The target was a phage tail protein from Streptomycetaceae, possibly a single domain of it.

Target sequence: MAAVIAMLEELRGLAPLTAEGAAARFSAQEWTPGGKPRHGVETSWDKGSIGAWIQTFTSGTVSVSFAVWIRDVDESGYFDDLEAVYEEGEQALADFLPAVEESPLAGHLIEAEPTEADRDEFITVKKWTLDARILTAGVIQQDTDLPVMVVVALEEPGAA

Starting minibinder sequence: RRRRKRTEEELIDAYIDDIIDYKENGSLDGRLAPILLYYRGLLGLKTDEEVVDVFLKWYREMRR

Computed backbone of the complex, before any changes:
């Protein structure tokens, strides 16, 4: 959690938020690169159990996302286990929020309403503006073959 | 949220265009990124490209 907050503070200080600038800040904060597109900057980064990625949209705008909690769902206990995993994810999200509120970020956050698309995508979601950018945090399961995750994302306005 | 768990074949088919786009054009889709993160851990691999190479191998085997 502290590593994510520290990175969000670094990213907030970038004007503009670029993929190259974000990658440089991950490297300076001693995150481990996990890969890059064939002709690009390092887009995947790891620190401890936390994974992060940098996405550039066709508009040129950038988002940076963190998977701060990841839990697989045991196939043999699928029916009952899924609700328990969702509850664990919601607890992990609830544990993350005070770290944000107690950080220097707090003075720059304004609560925002999740969109209908956000509510369709996330099991539980909270959204803010962070200065002129959008910060989203939520519990998500992208696909039935994939784990339940808590994802935190910072994105430029107009990103997908 | 209760859905049948896909086979690896079904998962790869669902994301094959994004997988190819990453490998050939250097484009990381936001839906693909968490998949690569998860499978790097599951397969004990170090990089996204290693995961993509595994996915492409599985995909080719599916088509034989």
């Amino acid at each position: 959690m502290a590593a994510v907050i520290a990175m969000l503070e670094e990213l907030r200080g970038l004007a503009p938020l670029t993929a190259e600038g974000a990658a440089a800040r991950f490297s300076a904060q001693e995150w481990t690169p996990g890969g890059k597109p064939r002709h690009g900057v390092e887009t995947s980064w790891d620190k401890g159990s936390i994974g992060a990625w940098i996405q550039t949209f066709t508009s040129g705008t950038v988002s940076v996302s963190f998977a701060v909690w990841i839990r697989d769902v045991d196939e043999s206990g699928y029916f009952d286990d899924l609700e328990a995993v969702y509850e664990e994810g919601e607890q992990a999200l609830a544990d993350f929020l005070p770290a944000v509120e107690e950080s220097p970020l707090a003075g720059h956050l304004i609560e925002a309403e999740p969109t209908e698309a956000d509510r369709d995508e996330f099991i539980t979601v909270k959204k803010w503006t962070l200065d002129a950018r959008i910060l989203t945090a939520g519990v998500i399961q992208q696909d039935t073959d994939l784990p339940v995750m808590v994802v935190v994302a910072l994105e430029e306005p107009g990103a997908a | 949220r209760r859905r049948r768990k896909r086979t690896e074949e079904e998962l790869i088919d669902a994301y094959i265009d994004d997988i190819i786009d990453y490998k050939e054009n250097g484009s990381l889709d936001g839906r693909l990124a968490p998949i690569l993160l998860y499978y790097r851990g599951l397969l004990g691999l170090k990089t996204d490209e290693e995961v993509v190479d595994v996915f492409l191998k599985w995909y080719r085997e599916m088509r034989r």

Nothing here was measured: every structure and every effect on binding is a computed prediction.

The first mutant, G41R, was predicted to bind more tightly than the starting design. Gly41, in the binder's second helix, had no side chain and made no lasting contact with the target. Arginine reached across to form a salt bridge with the target's Asp46, while also lying against Ser49 and hydrogen bonding to its backbone. The gain probably came from giving an unused position a long, positive side chain within reach of a carboxylate. This mutant became the best design so far.

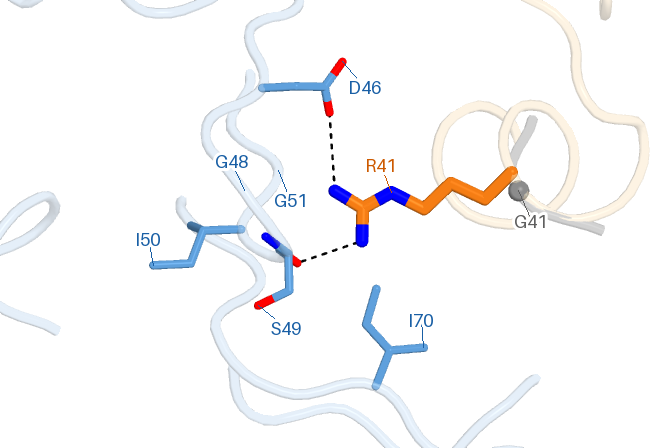
G41R is shown with the old residue in gray, the new one in orange and the target's residues, including Asp46 and Ser49, in blue. Throughout, dashed lines are the polar contacts of just the one model drawn; the description keeps to bonds found in a majority of the models.

With D29I, predicted binding was weaker. Asp29, in the loop before the binder's second helix, only grazed the target's Gln55, and isoleucine did no more. Elsewhere, the binder's Arg40 and Asp48 settled against the target's Gly34 and Gly35, while its Leu37 lost contact with Ile70. The contacts offer no clear explanation, though a branched hydrophobic residue may suit this loop less well than aspartate. The mutation was dropped.

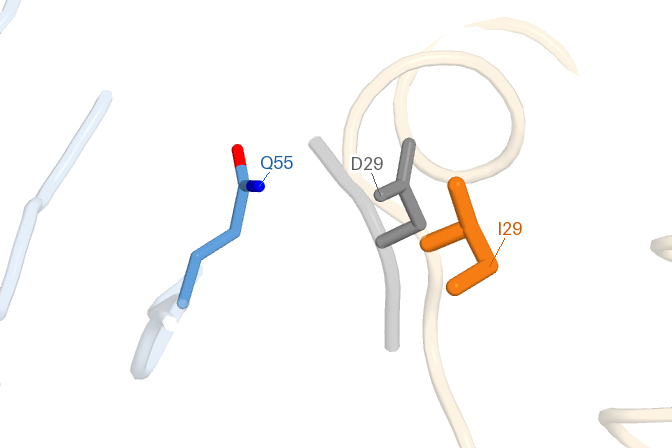
D29I is shown beside the target's Gln55.

R4H left predicted binding essentially unchanged. Arg4, in the binder's basic N-terminal tail, had only brushed the target's Glu75 and Asp145, and histidine found no consistent partner. Being near acidic residues had apparently not made this arginine important. The best design so far kept Arg4.

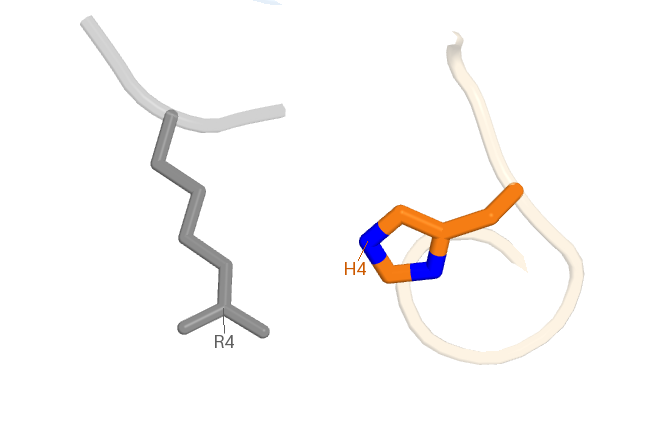
R4H is shown with the old binder laid onto the new pose and no target residue close enough to be drawn.

The calculation disfavored L11N. Leu11, in the binder's first helix, had rested against the target's Leu146. Asparagine gave up that hydrophobic contact and hydrogen bonded to the neighboring Asp145 instead. An exposed hydrogen bond competes with water, so it may have been poor compensation for two leucines shielding each other. Leu11 was retained.

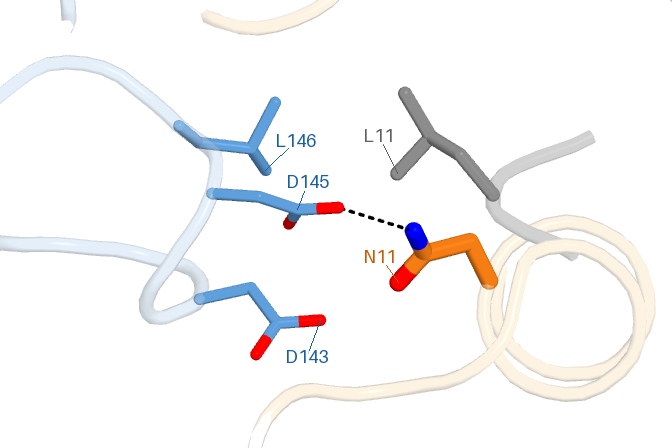
L11N is shown with the target's Asp143, Asp145 and Leu146.

For R6K, predicted binding was about the same. In the model of the best design so far, Arg6 in the binder's tail had no stable contact, whereas lysine lay against the target's Asp143 and Asp145 and formed a salt bridge with Asp143. Arginine had made that same bridge in the starting design, which suggests that either positive residue could serve and that the tail's contacts came and went easily. The mutation was not carried forward.

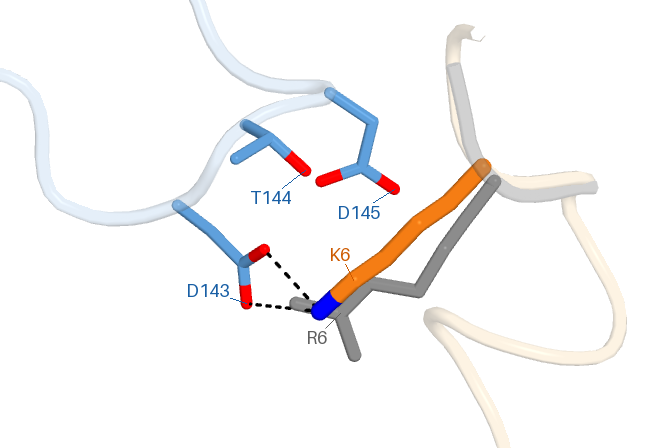
R6K is shown near the target's Asp143, Thr144 and Asp145.

L28N was predicted to destabilize the complex. Leu28, in the loop between the binder's first two helices, had lightly touched the target's Thr43, Ser44, Trp53, Ile54 and Gln55. Asparagine skimmed Pro37, Thr43 and Gln55, no longer reached Trp53 and gained no hydrogen bond to the target. The leucine may have provided loose hydrophobic cover or helped to shape the loop, although such faint contacts leave the cause uncertain. Leucine stayed.

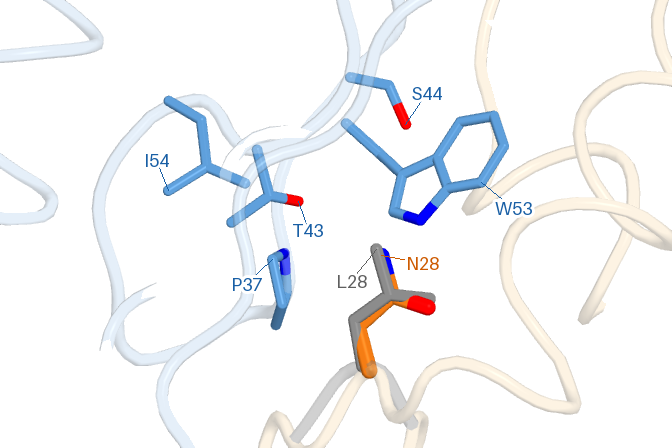
L28N is shown among the target's Pro37, Thr43, Ser44, Trp53 and Ile54.

Predicted binding was reduced by Y38I. Tyr38, in the binder's second helix, had lain against the target's Asp72 and Pro147 and hydrogen bonded to Asp72. Isoleucine kept the Pro147 contact and added one with Met149, but lost Asp72 altogether. This site seemed to suit a ring long enough to cover the proline and deliver a hydroxyl to the aspartate, which a short aliphatic side chain could not do. The tyrosine was kept.

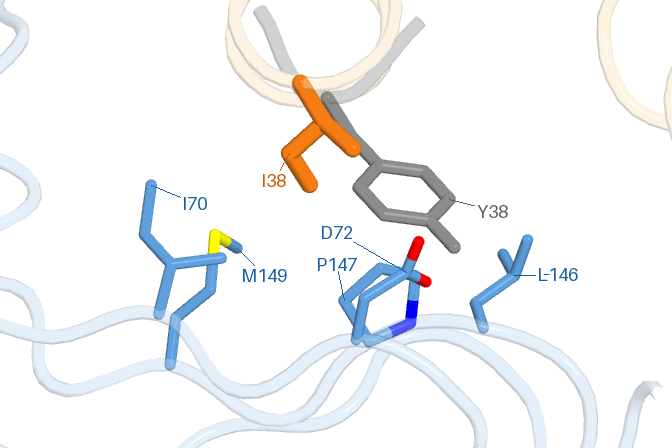
Y38I is shown with the target's Asp72, Pro147 and Met149.

R31Q made no appreciable difference to predicted binding. Arg31, early in the binder's second helix, had a hydrogen bond with the target's Gln142 that involved the backbone, and this bond persisted with glutamine. The positive charge therefore appeared dispensable here. The best design so far remained the G41R mutant.

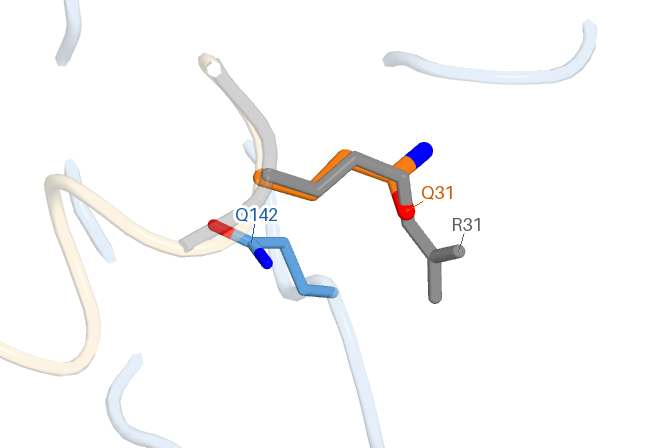
R31Q is shown next to the target's Gln142.

The D48Y mutant was predicted to bind much more weakly. Asp48, at the start of the binder's third helix, had made a backbone-to-backbone hydrogen bond with the target's Gly34 and a further hydrogen bond with Ser44. Tyrosine leaned on Ser44 but preserved neither bond. The loss of even the main-chain bond suggests that the bulky ring pushed this part of the binder away from the target's loop. Asp48 remained in place.

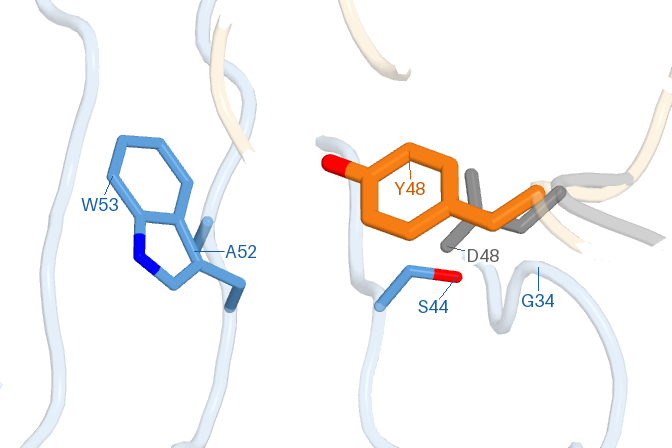
D48Y is shown with the target's Gly34, Ser44 and Trp53.

G30N was predicted to stabilize the complex. Gly30, at the start of the binder's second helix, had made only glancing contact with the target's Trp53 and Gln55. Asparagine hydrogen bonded to Trp53, Gln55 and Ser63, and also lay against Gln55 and made a backbone hydrogen bond with it. An amide can both donate and accept hydrogen bonds, which probably suited these polar groups on the target's strands. G30N joined G41R in the best design so far.

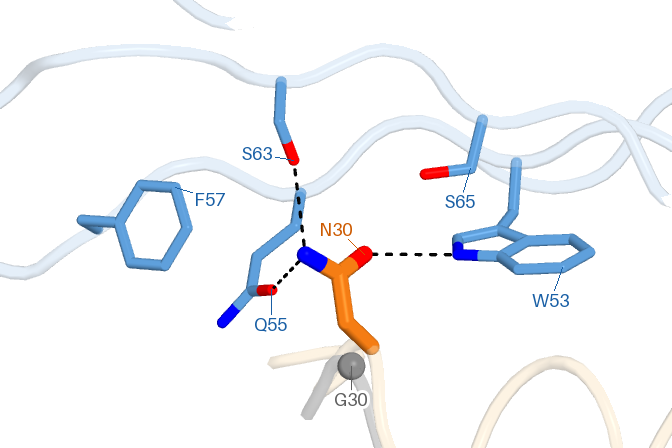
G30N is shown facing the target's Trp53, Gln55 and Ser63.

Predicted binding was improved by P34S. Pro34, within the binder's second helix, had sat against the target's Trp53 and Met149, whereas serine sat against Gln142 and Leu146. The surroundings shifted too: the binder's Tyr15 came to rest on Asp143 and Leu146, its Leu11 moved from Leu146 to Asp145, and hydrogen bonds from Tyr15 to Gln142 and from Asn30 to Gln55 (the backbone one) disappeared. Proline lacks the amide hydrogen that a helix normally uses, so its removal may have let the helix seat itself better. The mutation was carried forward.

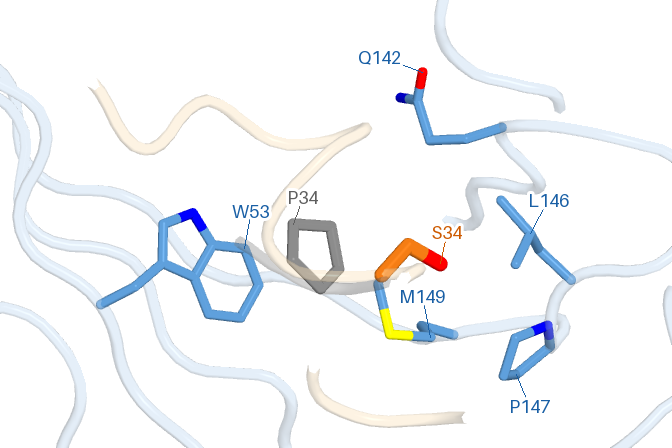
P34S is shown with the target's Trp53, Gln142, Leu146 and Met149.

The triple mutant K5F, R6Q and D29E was strongly disfavored by the calculation. In the best design so far, the binder's Lys5 formed a salt bridge with the target's Asp74, and its Arg6 formed salt bridges with Asp143 and Asp145, while Asp29 only skirted Trp53 and Gln55. The mutant could not be placed reliably on the target, so its contacts could not be read. Removing positive charges from beside an acidic surface is a plausible cause, but the three mutations could not be separated. None was kept.

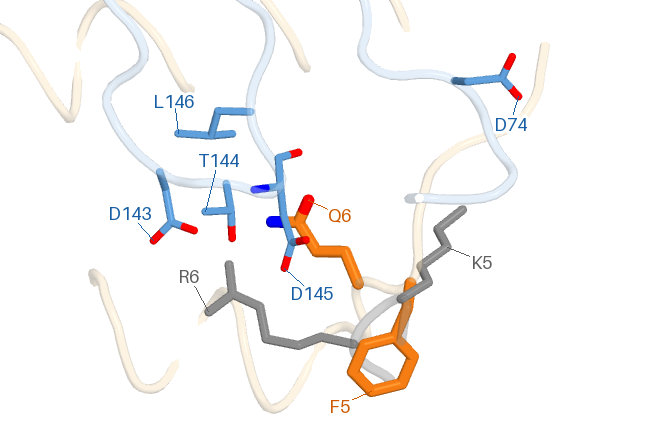
R6Q and K5F are shown with the target's Asp74, Asp143 and Asp145.

K46L was predicted to weaken binding. Lys46, in the loop before the binder's third helix, had only just reached the target's Gly34, and leucine made no sustained contact. Farther away, the binder's Tyr15 switched its hydrogen bond from Asp143 to Asp145, Arg31 gained a salt bridge with Asp143, and Leu11 and Asn30 lost contacts with Asp145 and Gln142, respectively. These scattered changes do not account for the result. The design retained Lys46.

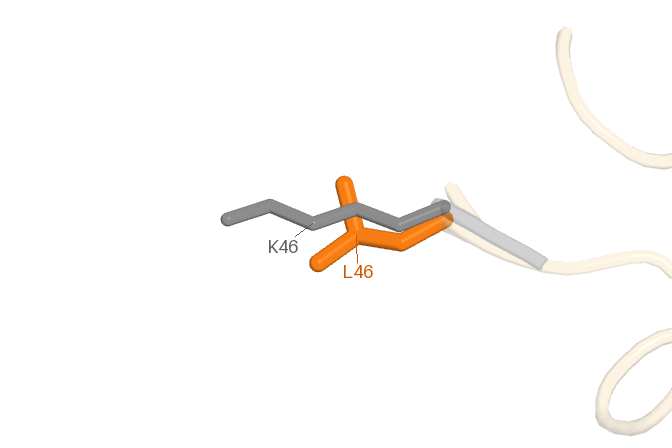
K46L is shown with no target residue near enough to be drawn.

Together, K5R, R6Q and D48E gave weaker predicted binding. In the binder's tail, Arg5 did not reproduce the lysine's salt bridge with the target's Asp74, and Gln6 merely brushed Asp145 where arginine had bridged to both Asp143 and Asp145. The binder's Glu48 preserved the backbone bond with Gly34, but lost the hydrogen bond to Ser44 and lay close to the like-charged Asp46. Any of these changes could have contributed, and all three mutations were discarded.

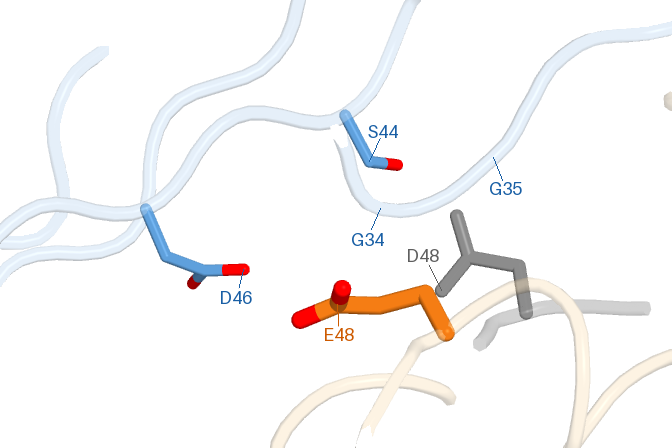
D48E is shown with the target's Gly34, Gly35, Ser44 and Asp46.

The combination of R31A, R40K and R63N was predicted to bind more tightly. The binder's Ala31 still touched the target's Gln142, though without the arginine's hydrogen bond to its backbone. Lys40 maintained the salt bridge with the target's Asp46, and position 63, at the end of the binder's third helix, had no regular contact before or after. Meanwhile, the binder's Lys5 and Arg6 gained contacts with Asp145 and its Tyr22 hydrogen bonded to Ser44, as Leu11 left Asp145 and Tyr15 left Asp143. The gain could not be assigned to any one mutation, and all three entered the best design so far.

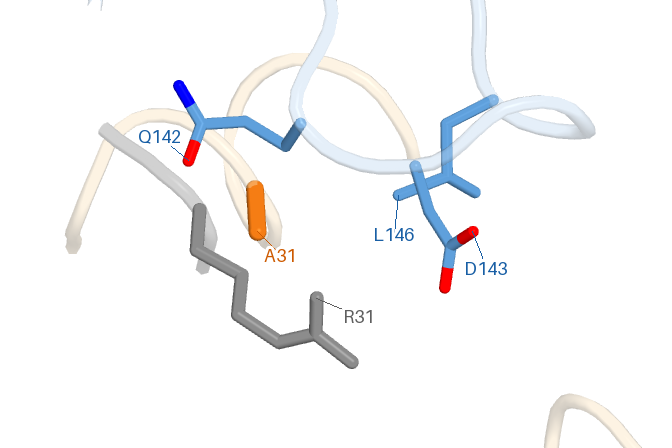
R31A is shown with the target's Gln142, Asp143 and Leu146.

Y15F had little effect on predicted binding. By this stage Tyr15, in the binder's first helix, only grazed the target's Leu146, and phenylalanine did the same. The hydroxyl no longer had a partner on the target, which probably explains why it was not missed. The mutation was not adopted.

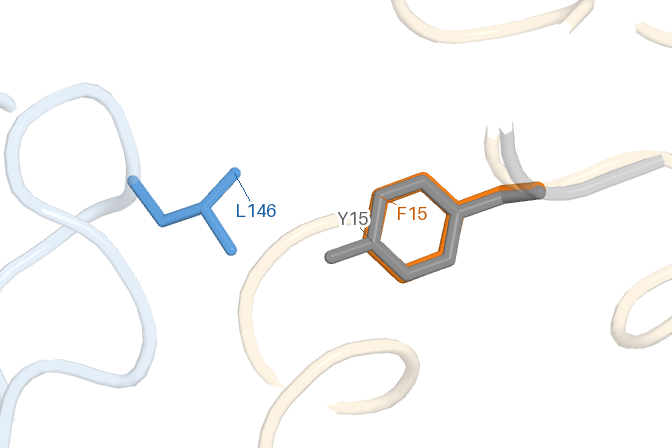
Y15F is shown beside the target's Leu146.

The best design overall carried G30N, R31A, P34S, R40K, G41R and R63N. It was predicted to bind much more tightly than the starting design, with a confidently modelled interface.

Final sequence: RRRRKRTEEELIDAYIDDIIDYKENGSLDNALASILLYYKRLLGLKTDEEVVDVFLKWYREMNR

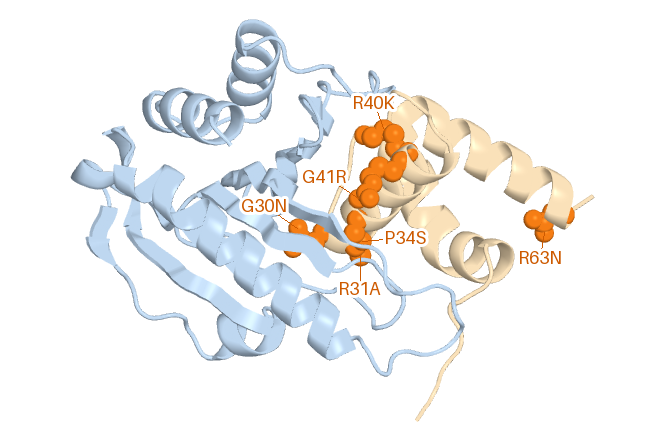
The whole final complex is shown with the target in pale blue, the binder in pale orange and the side chains that differ from the start as orange spheres.

The predictions favored a binder whose second helix carried much of the interface, with Ala33, Ile35 and Leu37 covering the target's Trp53, Leu146 and Ile70. Along that helix they favored a small amide at position 30 to hydrogen bond with Trp53, serine over proline at 34, and tyrosine at 38 against the target's Asp72 and Pro147. Positive side chains suited positions 40 and 41 near the target's Asp46, although the Arg41 salt bridge was not evident in the final model. Position 31 did not need a long or charged side chain.

Outside that helix, the calculation favored the compact Asp48 beside the target's Gly34 and Ser44, and leucine over asparagine at binder positions 11 and 28. It also appeared to prefer positive charge at positions 5 and 6, facing the target's acidic loops, though that evidence came from combined mutations. The changes to avoid, by these predictions, were a bulky ring at 48, a short aliphatic residue at 38, and hydrophobic replacements for the binder's loop residues Asp29 and Lys46.